The target is an SCP2 domain-containing protein from Pseudomonadota.

Target sequence: MDLAELTSKASSAVQPGGDFTKKVKFDFGDAGKLFIDGAAGKVDNSDSPADATIKVDWNDFQKISGGQMDPTMAFMQGKLKVEGDMSVAMQLQSLMKKFS

Starting binder: MMLARFLERLRRAMYGEAEAEEETDEEFLEYYGLDEYSEEELEEYLRELAREAGVRDPDFVRNMLKAKRHFPRMFRVGYRQLRRRLRRRQ

A model of the two together, with the target as the first chain:
């Protein structure tokens, strides 16, 4: 799976409304960015302003997703960074509901 | 879906699962005697502990302190990791 496929699936899943109202941007390094405006139901690959940015290289993102890399250790080692409004992290469960 | 799994694992690492959490941050800090430190004192203590544990990454303690402010489970895991490393070096 590449970023284009991820973006297409996310666009299909993210609709306006619901409990996730923030703008979050995933910065996958060289692979590009995924921008989600939860209130508007908008998903694209732009470098738009977001409330928070989660930085993780694409390969590490895949490893964390698959359970091959521990997110806590990735965070401590600087492989996973969270910047901006930390309240976005508290809404992650609401964002997950859009994809389930 | 890959994004959902990533977010699930990240949320668990940051906050744990509510019904599975057996300790609060306050209980953790009091148990290890960390509740009486200012942030500056805690940083100094953690840098000395990391040095003694053989942790060479200068960002490790900085990221632990960020976790203490925002992601309490990550801080607890990181601190226990430092203590585990010290025990192995005895």

Every structure and effect reported here is a computed prediction, not a measurement.

## Trial 1: L7K/D57E

The binder is altered by L7K/D57E, and its predicted grip loosens. Binder Leu7 lies against target Phe26, Leu95, Met96 and Phe99. Lysine leaves this cluster to hydrogen-bond with the target's Met90 backbone, plausibly because its charge is costly to bury. Binder Glu57, in a loop, meets target Gln77 and may share responsibility. The starting binder remains the parent sequence.

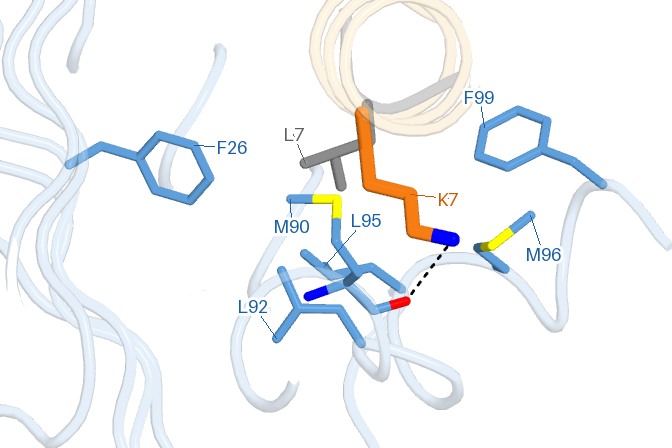
L7K with target Phe26, Met90, Leu95, Met96 and Phe99; the old side chain is gray, the new one orange and target residues blue. Only one of the repeated predictions is pictured each time, with dashes for its possible hydrogen bonds; some don't hold up in repeat predictions, and the text doesn't count them.

## Trial 2: F6Y

If we introduce F6Y, predicted binding holds steady. In the binder's first helix, Tyr6 keeps target Val56, Phe61, Ile64 and Ser65 while trading Ile54 for Phe26. This largely nonpolar pocket seems to accept the hydroxyl without benefiting, and the parent sequence stays.

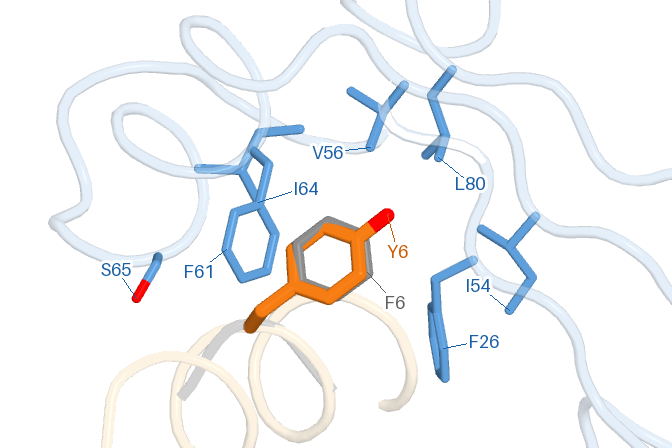
F6Y with target Phe26, Ile54, Val56 and Phe61.

## Trial 3: M1S/E8R

The M1S/E8R variant is predicted to bind better. Binder Met1 rests on target Lys9, Ala10 and Phe99, whereas the small, polar serine hydrogen-bonds to the Phe99 backbone. Binder Ala4 also reaches that residue, and binder Arg8 touches target Met96 as glutamate did. The first helix may be better seated. Both mutations enter the parent sequence.

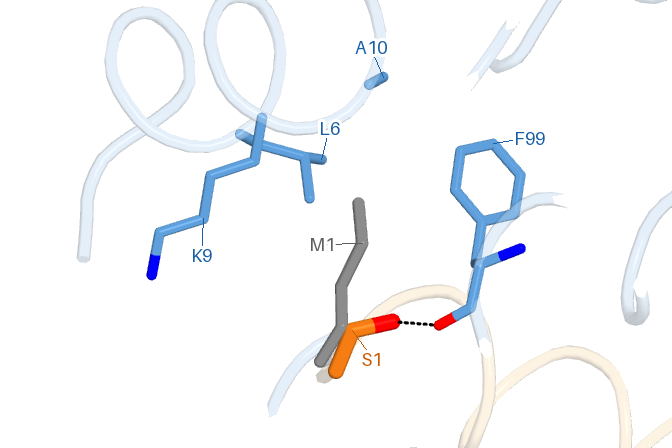
M1S with target Lys9, Ala10 and Phe99.

## Trial 4: F6L

In the F6L variant, the modelled interaction is greatly weakened. Binder Leu6 touches target Phe26, Phe61 and Ile64 but loses the ring's contacts with Ile54, Val56 and Ser65. This particular parent sequence seems to depend on the ring's reach, and it keeps phenylalanine.

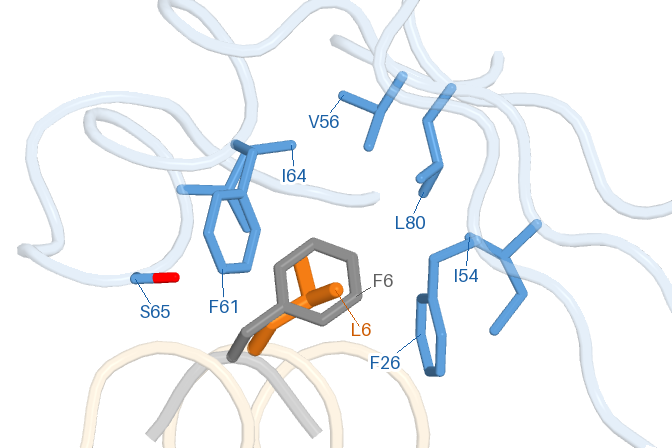
F6L with target Ile54, Val56, Phe61 and Ile64.

## Trial 5: L3H/A4F/F6H/D59N

The binder takes L3H/A4F/F6H/D59N, and its predicted grip loosens sharply. No reliable pose emerges. Polar histidines replace binder Leu3 and Phe6, which both lean on target Phe61, possibly spoiling nonpolar packing. A4F adds bulk beside target Phe99, while D59N alters only a glancing contact with target Met76. The set is dropped.

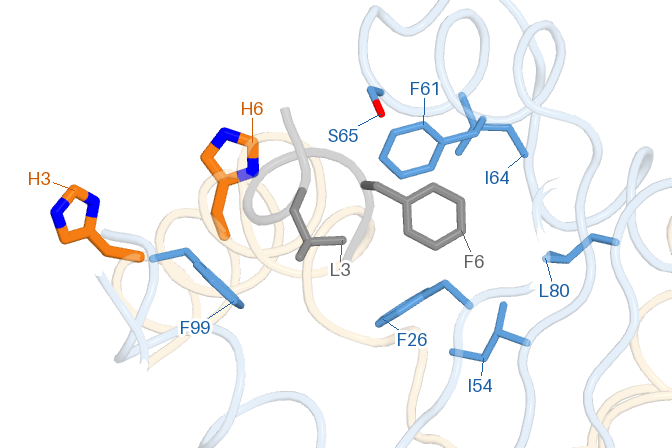
F6H and L3H laid onto the earlier pose, with target Phe26, Phe61 and Phe99.

## Trial 6: M2Y/L3Y/R9H/V77N

If we introduce M2Y/L3Y/R9H/V77N, we see much looser predicted binding. Binder Tyr3 leaves target Phe26 and Phe99 for a patch including Phe28 and Ala31, and binder Tyr2 reaches target Trp58. Binder His9 loses arginine's hydrogen bond to the target's Ser65 backbone, while Asn77 stays on target Thr72. The larger rings may displace the first helix. Nothing carries forward.

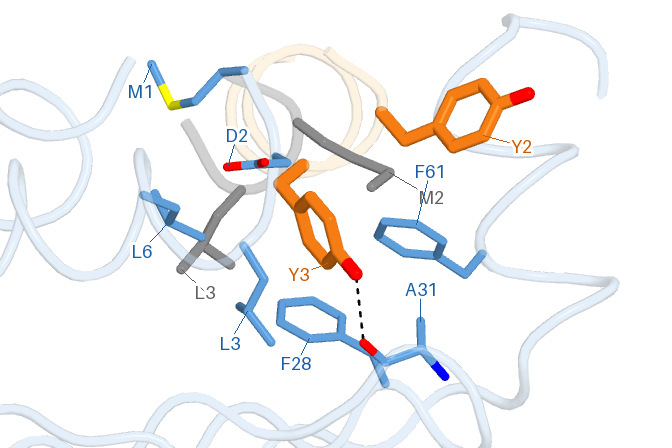
L3Y and M2Y, with the old binder laid onto the new pose, beside target Phe28, Ala31 and Phe61.

## Trial 7: R8E/F60Y

The R8E/F60Y variant is expected to bind about the same and is not kept. Binder Tyr60, in the fourth helix, retains target Met76 but loses Met73. Binder position 8 touches target Met96 with either charge, hinting that M1S mattered more in trial 3, although F60Y clouds that comparison.

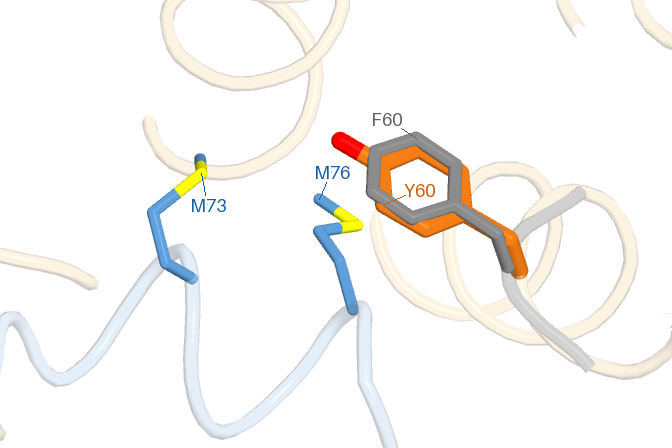
F60Y with target Met73 and Met76.

## Trial 8: F60E/A67S/M74V/Q81H

In the F60E/A67S/M74V/Q81H variant, the computed interaction is much weaker, and the binder's placement is uncertain. The original residues, on its fourth and fifth helices, cover target Thr72, Met73, Phe75 and Met76. Added charge and polarity, with a shorter side chain at binder position 74, probably suit this greasy surface poorly. The parent sequence stands.

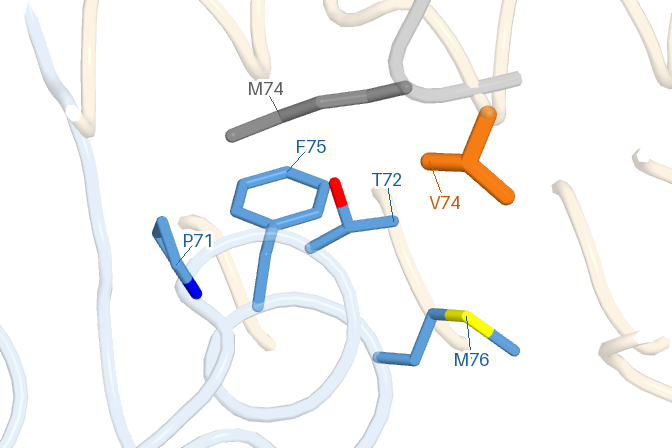
M74V with target Thr72, Phe75 and Met76.

## Trial 9: D25Q

The binder is altered by D25Q, and its predicted grip tightens. The mutation removes a negative charge from the second helix, where neither residue makes a lasting target contact. Binder Ala67 loses touch with target Phe75, but the contacts do not explain the gain. D25Q joins the parent sequence.

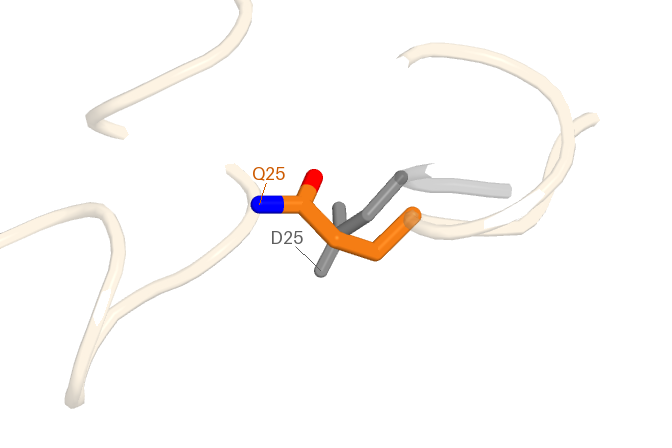
D25Q, with no target residue near enough to draw.

## Trial 10: F75W/V77T

With F75W/V77T introduced, we see steady predicted binding. The binder's own Phe75 only grazes target Met76, and tryptophan finds no stable contact. Binder Thr77, similar in shape to valine, stays on target Thr72. Both fifth-helix mutations appear tolerated, but neither is adopted here.

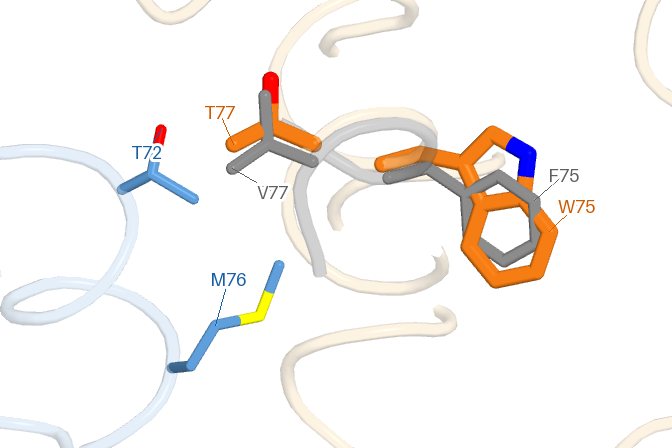
V77T and F75W with target Thr72 and Met76.

## Trial 11: L3H/F6L/R11P/F60W

The L3H/F6L/R11P/F60W variant is predicted to bind far worse, with no dependable pose. Proline cannot make binder Arg11's hydrogen bond to target Gln93 and may distort the first helix. L3H and F6L alter that helix's nonpolar face, while F60W adds bulk by target Met73 and Met76. The causes cannot be separated, and all are discarded.

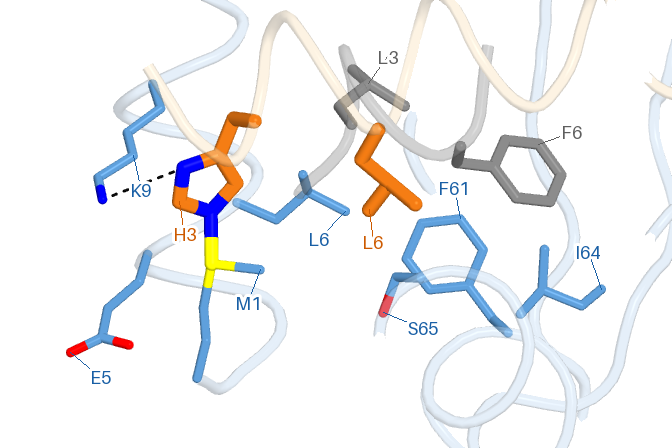
F6L and L3H with target Leu6, Phe61 and Ile64.

## Trial 12: F60Y/F71Y

In the F60Y/F71Y variant, the modelled interaction is weakened. Binder Tyr60 keeps target Met73 and Met76. In a binder loop, Tyr71 holds target Phe75 and Met86 but loses Val82, making F71Y the likelier cause. The parent sequence is unchanged.

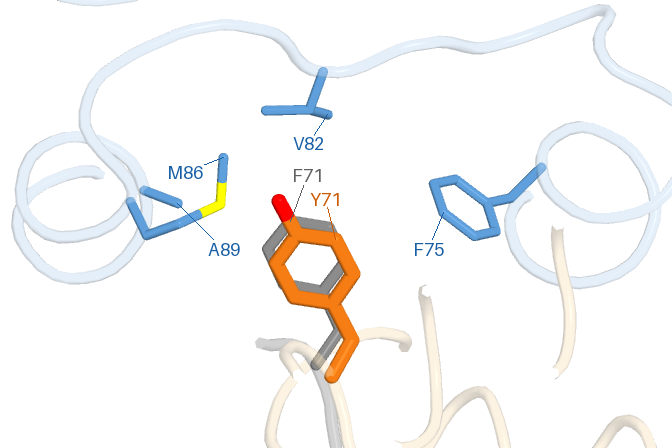
F71Y with target Phe75, Val82 and Met86.

## Trial 13: F71Y

The binder takes F71Y alone, and its predicted grip loosens. Target Val82 again loses the ring, along with its backbone hydrogen bond from binder Lys66. The extra hydroxyl seems to fit this nonpolar patch poorly in the current parent sequence, which keeps Phe71.

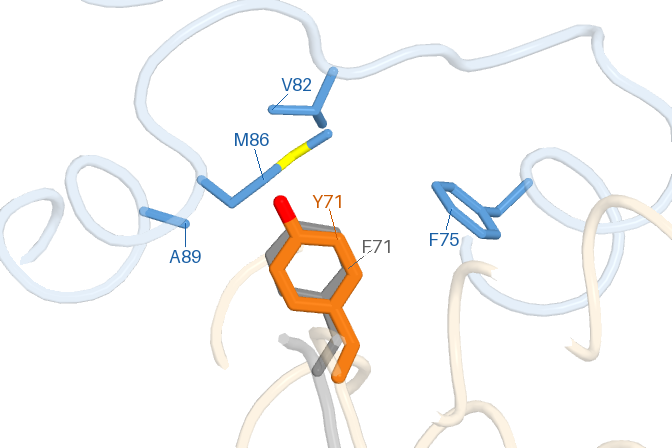
F71Y with target Phe75, Val82, Met86 and Ala89.

## Trial 14: F60Y/V77T

If we introduce F60Y/V77T, predicted binding stays about level. Binder Tyr60 keeps target Met76 while losing Met73, and binder Thr77 keeps target Thr72. Preserving side-chain shape appears sufficient at both sites. The pair is not retained.

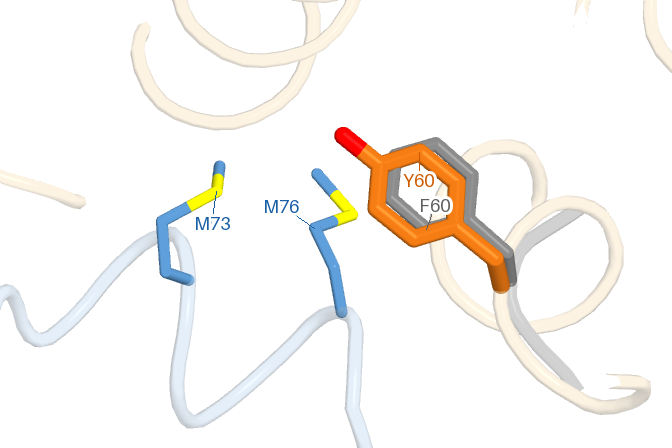
F60Y beside target Met73 and Met76.

## Trial 15: R9T/N63Q

The R9T/N63Q variant is expected to bind worse. Binder Arg9 hydrogen-bonds to the target backbone at Ile64 and Ser65, whereas the shorter threonine only touches target Pro71. The longer binder Gln63 shifts a backbone hydrogen bond from target Met76 to Leu80. Either change in reach could be responsible, and both are dropped.

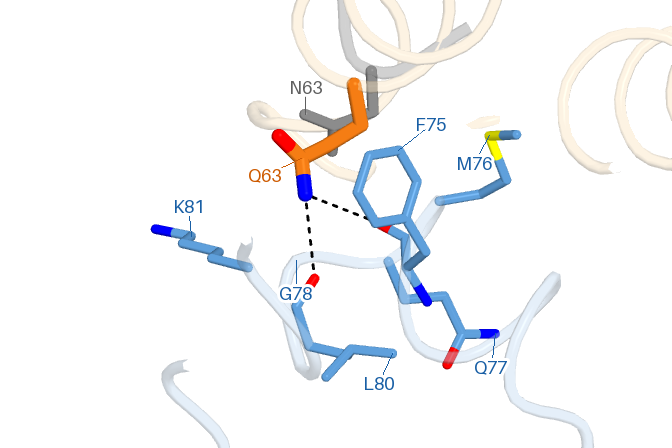
N63Q with target Phe75, Met76 and Leu80.

## Trial 16: D57N/F71Y/V77T/L86Y

In the D57N/F71Y/V77T/L86Y variant, the predicted interaction is strengthened. Binder Asn57 hydrogen-bonds to the target's Gln77 backbone, plausibly because its amide offers a donor that aspartate lacks. Binder Tyr71, unfavorable alone, now holds target Val82 and Met86 but loses Phe75. Binder Thr77 stays on target Thr72, and binder Tyr86 has no persistent contact.

The first helix also changes partners, with binder Leu3 and Ala4 moving from target Phe99 to Met96. No single mutation can be credited, and all four enter the parent sequence.

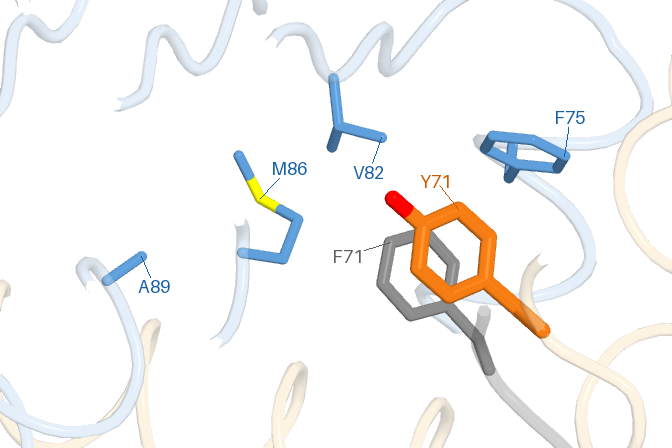
F71Y beside target Phe75, Val82 and Met86.

## Trial 17: F6L

The binder is again altered by F6L, and its predicted grip is about unchanged. Binder Leu6 loses target Ile54, Val56 and Ser65, just as in trial 4. The newer parent sequence may rely less on this pocket, though the local contacts do not explain the difference. Phe6 stays.

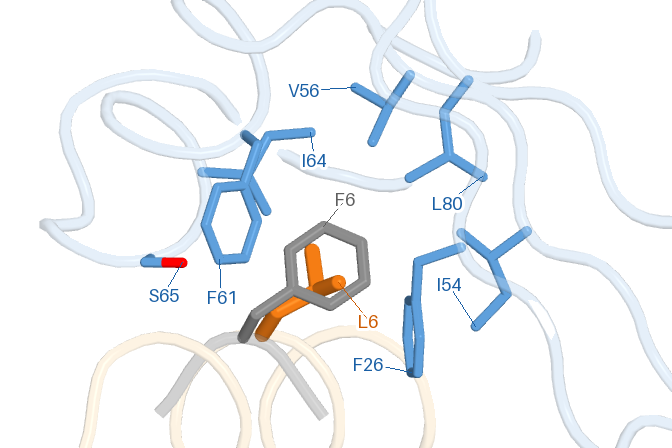
F6L with target Phe26, Ile54, Val56 and Phe61.

## Trial 18: M74R/G78K

If we introduce M74R/G78K, we see far looser predicted binding and no trustworthy pose. Binder Met74 lies against target Thr72 and Phe75, while binder Gly78 skims target Thr72 and Met76. Long, positively charged side chains probably crowd this mostly nonpolar surface. Neither is kept.

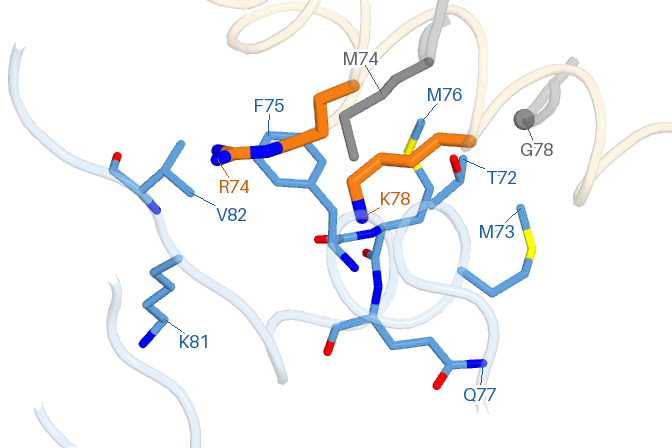
M74R and G78K laid onto the earlier pose, with target Thr72, Phe75 and Met76.

## The resulting design

The best design comes from trial 16. It carries M1S/E8R/D25Q/D57N/F71Y/V77T/L86Y and is predicted to bind far better than the start, with a confidently modelled interface.

Final sequence: SMLARFLRRLRRAMYGEAEAEEETQEEFLEYYGLDEYSEEELEEYLRELAREAGVRNPDFVRNMLKAKRHYPRMFRTGYRQLRRRYRRRQ

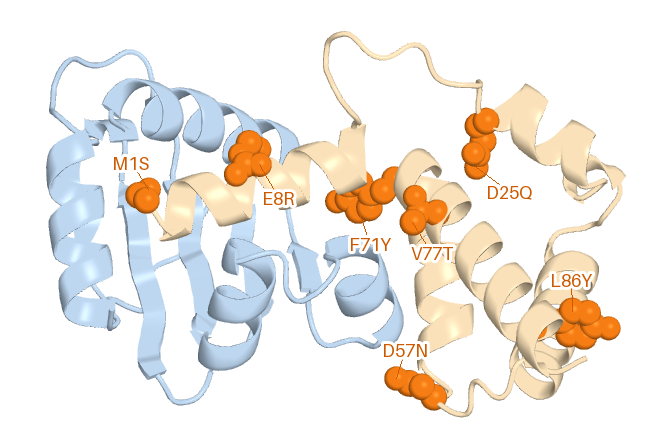
The final complex, with the target pale blue, the binder pale orange and side chains that differ from the start as orange spheres.

The predictions favor a nonpolar face on the binder's first helix, with Leu3, Phe6 and Leu7 against the target pocket around Phe26 and Phe61. An aromatic ring, phenylalanine or tyrosine, is the safer choice at position 6, since leucine is tolerated only in the final background. Binder Phe60 and Met74 cover a second patch, target Thr72 to Met76. Binder position 60 also accepts tyrosine, and 77 takes valine or threonine. Tyrosine at 71 is favored only alongside the other trial 16 mutations.

Around these patches, the favored design hydrogen-bonds to the target backbone through binder Arg9, Asn57 and Asn63. The predictions argue against charge at binder positions 7, 60, 74 and 78, histidine or tyrosine at 3, and proline within the first helix, though each warning rests on mutations made in combination.